Student: The target is a SnoaL-like domain-containing protein, with this sequence: MELPKVVARFVETQNNYDSKAYTECFTESAIVHDEGKVHTGKHEIRQWIEHANEAYQSSMEPLKYEESGSTGVLTARVSGTFPGSPIVLQFHLGLANDLIDSLKVAG

The starting minibinder is: MSERERREARIRQIRRLLPATKAKLRELARWMEDAFRELMKAKREGDAAGIEEYQYQHEAPAFFFDRFANGYIGLLEELPRLLAA

Co-folded model of the target and the binder:
């Protein structure tokens, strides 16, 4: 599967549980929406992913990637320790300057 | 790993997941309730951006609540089968 470099790194850093490298995929002012919560800026995003990795130890298998302008939707199978694993999720990515400026996790 | 070892490991995992999943369900319910209050405030104030944002903040945890609840039920169904094996 062919992914933009930052999206490929987003997947790789999630699968390595490298929260620092994961956070570096985002812009300084990036916004993440997950589970209805909003995380703004790298500091909150790092806290969010560190907690999520500790809780669920999730890994992503990319299934499909579709681009439209400066946005992309990554469809991935997410496996982890949460009940009902695995689950297919859509990651709506807004890209700016080869970084992720927005992420919305949807089902 | 033997079948017995796999079964015993799964039993231990389920026993950890049940209370954690129940706690997650409670957390999601609180987020839904908090988001609903903010949504009603935004509607009273005519805050169009707030209406859109808090509508999402209310709807998204409902999706995850449904998924975690179904998962919780699945664990409750699986555990007695493993214990009876």

Tutor: All the structures and binding effects we discuss are computed predictions, not laboratory measurements.

Student: What does swapping the binder's tyrosine 56 to phenylalanine do to binding?

Tutor: Predicted binding is greatly reduced. The binder's Tyr56, on helix 2, rests against the target's His33, Gly36 and Lys104, but with phenylalanine the binder cannot be placed reliably. Only a hydroxyl is removed, which suggests that this partly polar patch needs the ring's polar tip. The starting design remains our template, the best design so far and the base for the next swap.

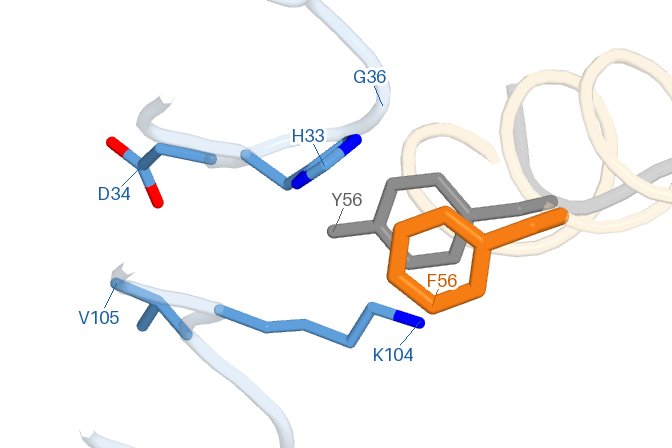
Tyrosine 56 (gray) to phenylalanine (orange), overlaid on the template's pose, with the target's His33, Asp34, Gly36, Lys104 and Val105 in blue. In every panel, a dashed line is a polar contact in that particular model; the text follows the consensus of the predictions, so the two can differ.

Student: Is phenylalanine 64 to arginine a gain, a loss or neutral?

Tutor: A predicted loss. Phe64 on binder helix 2 lies against the target's Glu35 and Leu89, whereas the arginine variant has no dependable docking. Arginine could in principle pair with glutamate, but a nonpolar ring probably suits the neighbouring leucine better.

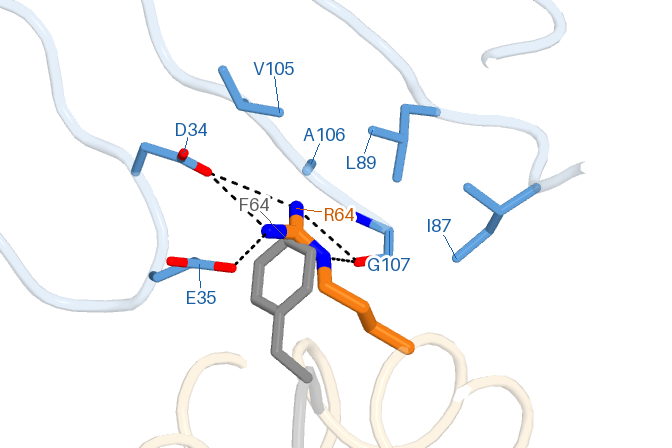
Phenylalanine 64 to arginine, with target residues including Glu35, Ile87, Leu89 and Val105.

Student: True or false: threonine 21 to aspartate weakens binding.

Tutor: True, it is predicted to become far weaker. Thr21 on binder helix 1 touches Pro83 in a target loop, and after the swap the binder's placement is uncertain. Setting a negative charge against proline's nonpolar ring is likely to be costly.

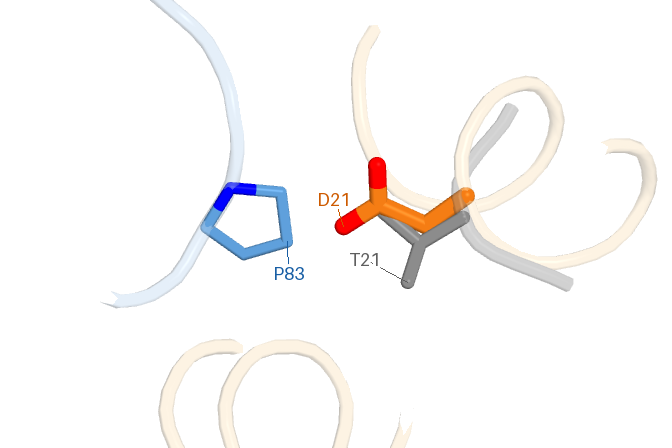
Threonine 21 to aspartate, overlaid on the template's pose beside the target's Pro83.

Student: Sum up the effect of leucine 17 to phenylalanine.

Tutor: Reduced binding is predicted. Leu17 on binder helix 1 only grazes the target's Thr81 and Pro83, yet the variant gives no convincing complex. The larger ring may be hard to accommodate, though such faint contacts explain little.

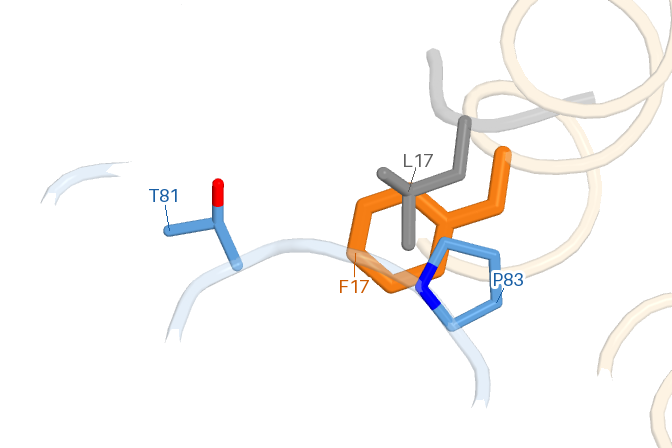
Leucine 17 to phenylalanine, near the target's Thr81 and Pro83.

Student: How would you label proline 61 to alanine: gain, loss or neutral?

Tutor: A large predicted loss, so the template stays. Pro61 on binder helix 2 sits against the target's Glu35, and with alanine no clear binding arrangement emerges. Alanine usually suits a helix better than proline, and the contacts do not explain why it fares so poorly in this template.

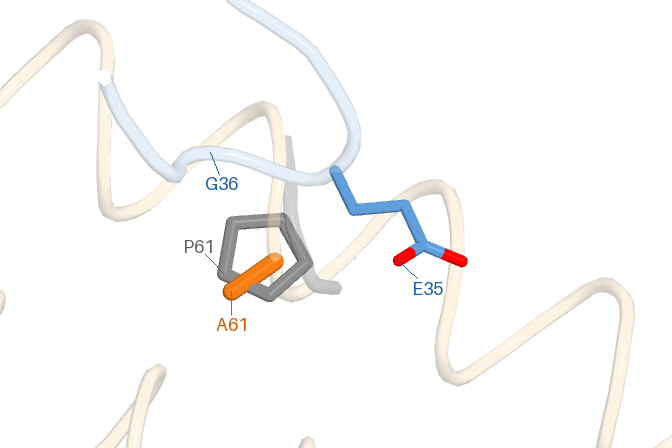
Proline 61 to alanine, overlaid on the template's pose beside the target's Glu35 and Gly36.

Student: True or false: glutamine 57 to histidine makes a weaker binder.

Tutor: True, according to the prediction. Gln57 on binder helix 2 just brushes the target's Gly36, and the histidine variant cannot be positioned with confidence. A rigid ring may fit beside this loop less easily than a flexible chain.

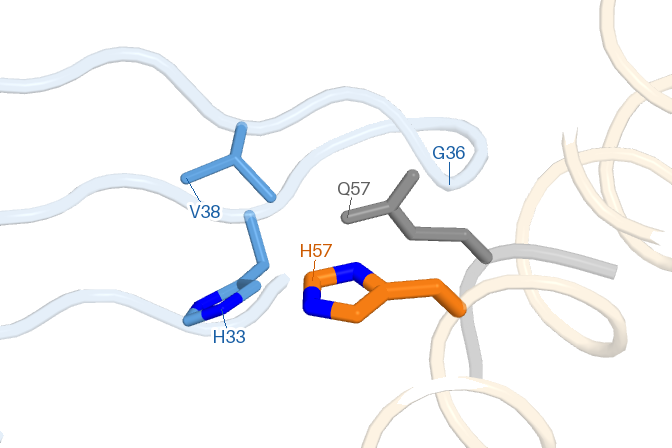
Glutamine 57 to histidine, overlaid on the template's pose with the target's His33, Gly36 and Val38.

Student: And what is the consequence of glutamine 57 to leucine?

Tutor: Predicted binding is essentially unaltered. Leu57 and the binder's Pro61 both settle against the target's Gly36, and the binder's Lys24 gains a hydrogen bond to the target's Tyr56. Leucine seems to fit, but the extra contacts bring no clear advantage, so the template keeps glutamine.

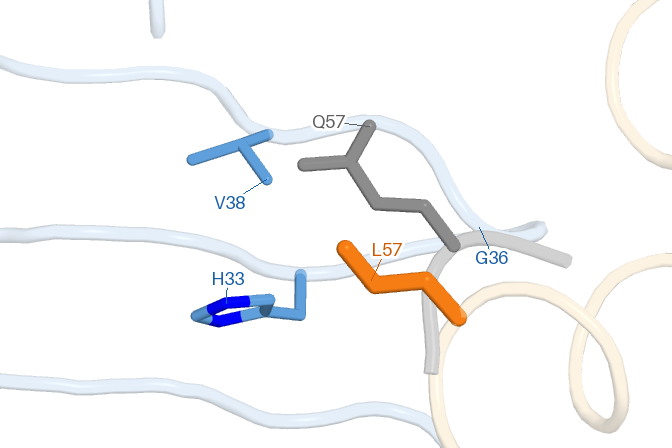
Glutamine 57 to leucine, with the target's His33, Gly36 and Val38.

Student: Gain, loss or neutral for threonine 21 to methionine?

Tutor: A heavy loss in modelled binding. Where threonine meets the target's Pro83, methionine leaves the binder without a trustworthy fit. Since both a charged residue and a long nonpolar one do badly, this spot probably favors threonine's compact, branched shape.

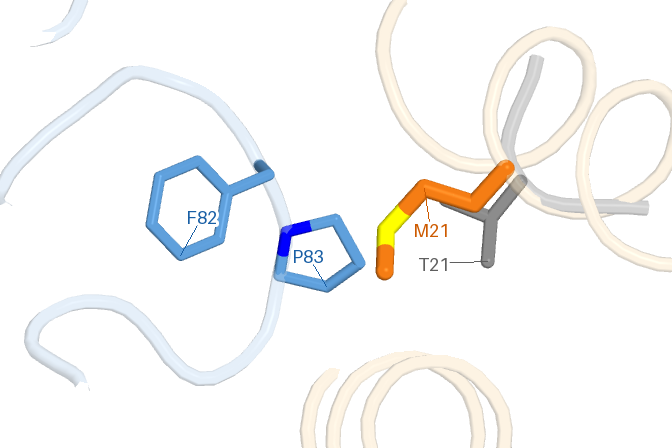
Threonine 21 to methionine, overlaid on the template's pose beside the target's Phe82 and Pro83.

Student: True or false: arginine 67 to phenylalanine weakens binding.

Tutor: False, it is predicted to become much stronger. Arg67 on binder helix 2 contacts only the target's Ile87. Phe67 keeps that contact and also reaches the target's Phe82 and Gly84, while the binder's Pro61 comes to rest on the target's Gly36. The patch around position 67 is largely nonpolar, so an aromatic ring plausibly covers it better than a charged group that prefers water. This variant becomes the template.

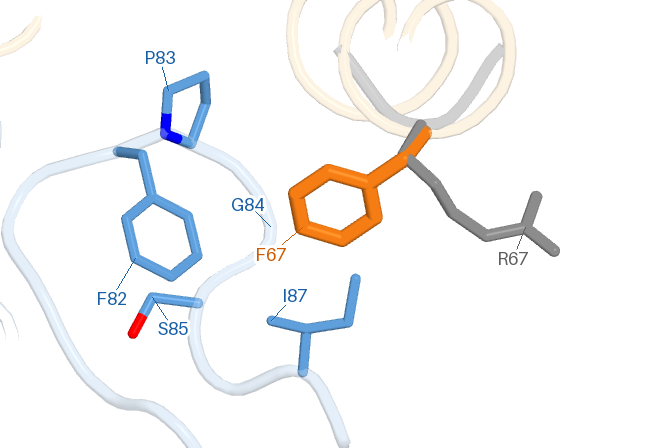
Arginine 67 to phenylalanine, with the target's Phe82, Pro83, Gly84, Ser85 and Ile87.

Student: Summarise what tryptophan 31 to asparagine does.

Tutor: It enhances predicted binding. Trp31 on binder helix 1 leans on the target's Glu35 and Lys37. Asn31 still touches Lys37 and forms a hydrogen bond to the backbone of Glu35, so a small amide seems to suit this polar stretch better than a bulky ring. The binder's Glu27 now lies near the like-charged Glu35, but the variant still comes out ahead, and Asn31 joins Phe67 in the template.

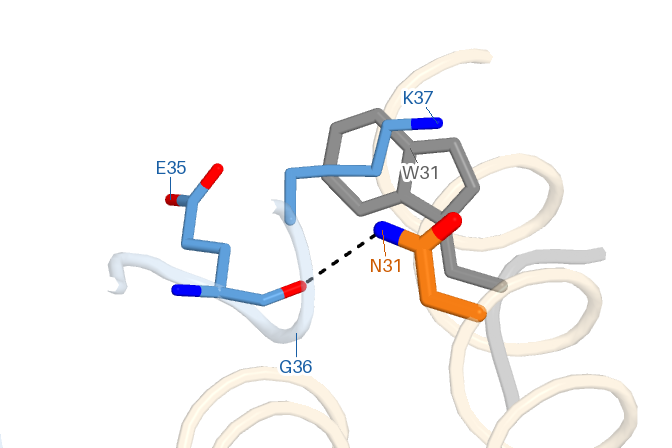
Tryptophan 31 to asparagine, with the target's Glu35, Gly36 and Lys37.

Student: Label phenylalanine 68 to valine as gain, loss or neutral.

Tutor: A predicted loss. Phe68 on binder helix 2 nestles among the target's Tyr56, Phe82 and Pro83, while valine makes no lasting contact with the target. It is presumably too short to reach that cluster of rings.

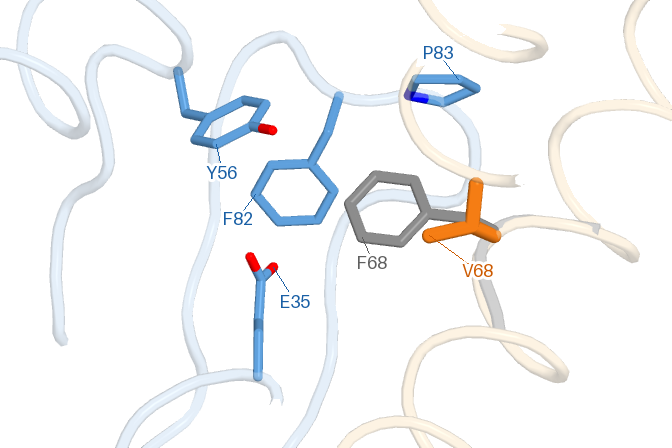
Phenylalanine 68 to valine, with the target's Glu35, Tyr56, Phe82 and Pro83.

Student: True or false: glycine 71 to valine makes a weaker binder.

Tutor: True, far weaker in the prediction. Gly71 on binder helix 2 skims the target's Pro83 and Gly84, and valine presses on both. Some contacts appear elsewhere, but the binder's Phe67 and Phe63 lose the target's Phe82 and Leu89, respectively, and the binder's Tyr56 loses a hydrogen bond to the backbone of the target's Val105. Glycine probably leaves room for the loop, and added bulk shifts the whole interface.

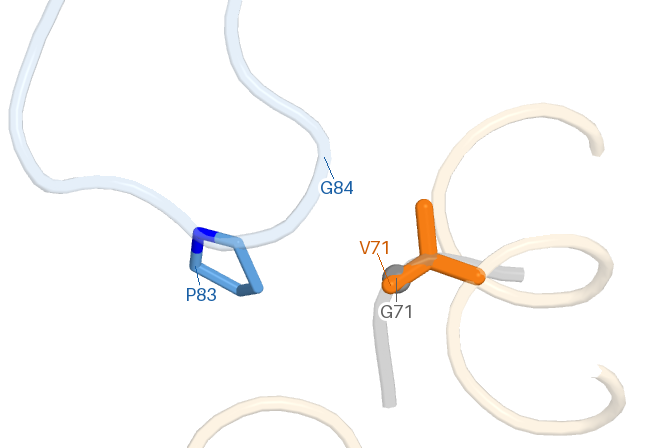
Glycine 71 to valine, with the target's Pro83 and Gly84.

Student: What does glutamate 53 to arginine mean for binding?

Tutor: Little change is predicted. Glu53 on binder helix 2 forms a salt bridge with the target's Lys104, and arginine finds no consistent partner. That bridge apparently contributes little, perhaps because water competes for both charges. The template keeps glutamate.

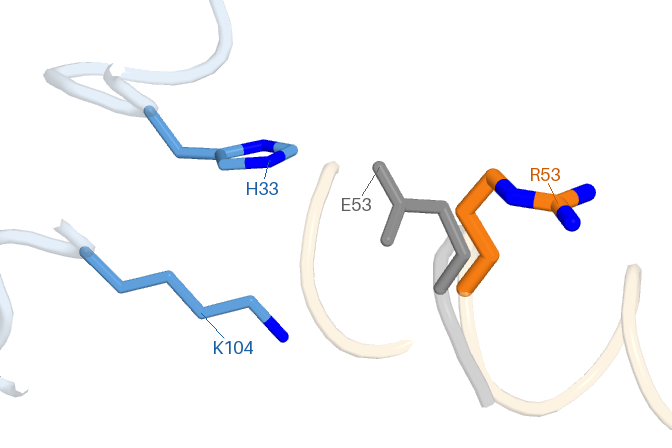
Glutamate 53 to arginine, with the target's His33 and Lys104.

Student: Does phenylalanine 68 to lysine count as a gain, a loss or neutral?

Tutor: A large computed loss. Lysine gives up the target's Tyr56, Phe82 and Pro83 for a salt bridge with its Glu35. The binder's Glu27 also pairs with the target's Lys37, but the binder's Asn31 loses that lysine, and the hydrogen bond to the target's Val105 disappears. The new charge pairs seem a poor substitute for a well-seated aromatic ring.

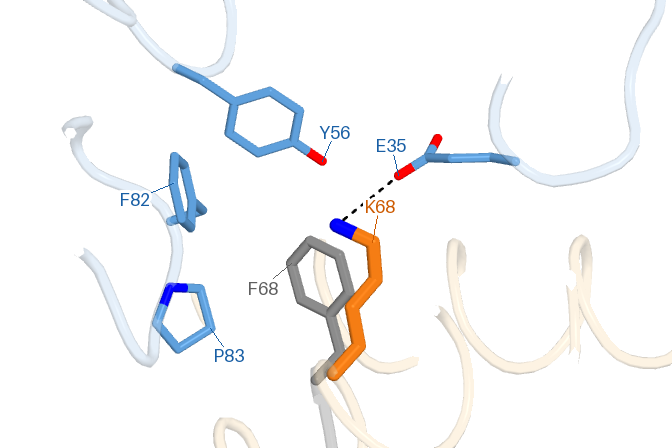
Phenylalanine 68 to lysine, with the target's Glu35, Tyr56, Phe82 and Pro83.

Student: True or false: proline 61 to alanine weakens binding in the current template.

Tutor: False, here it is predicted to strengthen it. Pro61 lies against the target's Glu35 and Gly36, which alanine hardly reaches. Meanwhile the binder's Glu53 gains contact with the target's His33, and the binder's Gln57 with the target's Gly36 and Val38. Removing proline may let this part of helix 2 settle closer. The same swap does badly in the starting design, so its effect depends on Phe67, Asn31 or both. Ala61 enters the template.

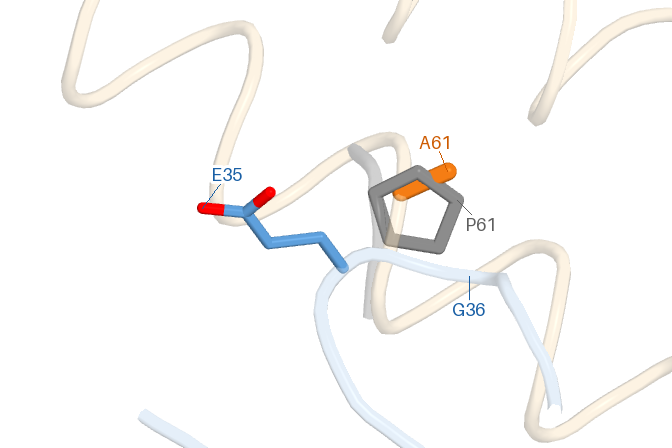
Proline 61 to alanine, with the target's Glu35 and Gly36.

Student: Sum up the effect of lysine 24 to proline.

Tutor: Sharply reduced binding is predicted. Lys24 on binder helix 1 lies along the target's Glu35 and Tyr56 and forms a salt bridge with that glutamate. With proline, no reliable complex emerges. The swap removes the charge and probably distorts the helix, and this variant cannot separate the two effects.

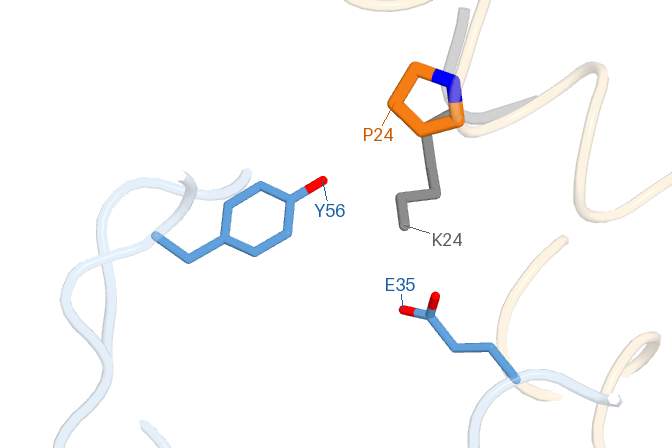
Lysine 24 to proline, overlaid on the template's pose with the target's Glu35 and Tyr56.

Student: Which design comes out best overall?

Tutor: The one combining arginine 67 to phenylalanine, tryptophan 31 to asparagine and proline 61 to alanine. Its predicted binding is far better than that of the starting design, and its interface is modelled with confidence.

Its sequence is: MSERERREARIRQIRRLLPATKAKLRELARNMEDAFRELMKAKREGDAAGIEEYQYQHEAAAFFFDFFANGYIGLLEELPRLLAA

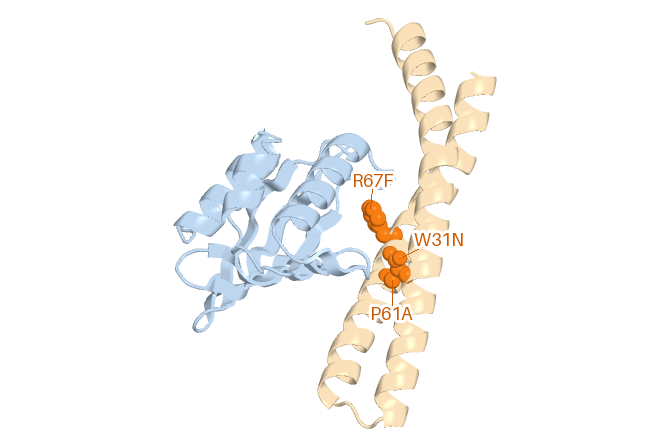
The final complex, with the target pale blue, the binder pale orange and the side chains that differ from the start as orange spheres.

Student: So what does this target want from a binder?

Tutor: The predictions favor an aromatic face on binder helix 2. Phe67 and Phe68 cover the target's loop from Phe82 to Gly84, along with its Tyr56 and Ile87, while the binder's Phe63 and Phe64 meet the target's Leu89. Near the target's Pro83, they favor small binder residues, with threonine at 21 and glycine at 71.

On the polar side, they favor the binder's Lys24 and Asn31 to engage the charge and backbone of the target's Glu35, and the binder's Tyr56 to bond with the backbone of the target's Val105. Alanine at binder position 61 is preferred only in the template that already carries Phe67 and Asn31, while positions 53 and 57 tolerate some change.

The predictions argue against giving the binder a positive charge at 64, 67 or 68, a short side chain at 68, aspartate at 21, or extra bulk at 17, 21, 31 or 71. They also disfavor histidine at 57, proline at 24 and losing the hydroxyl at 56.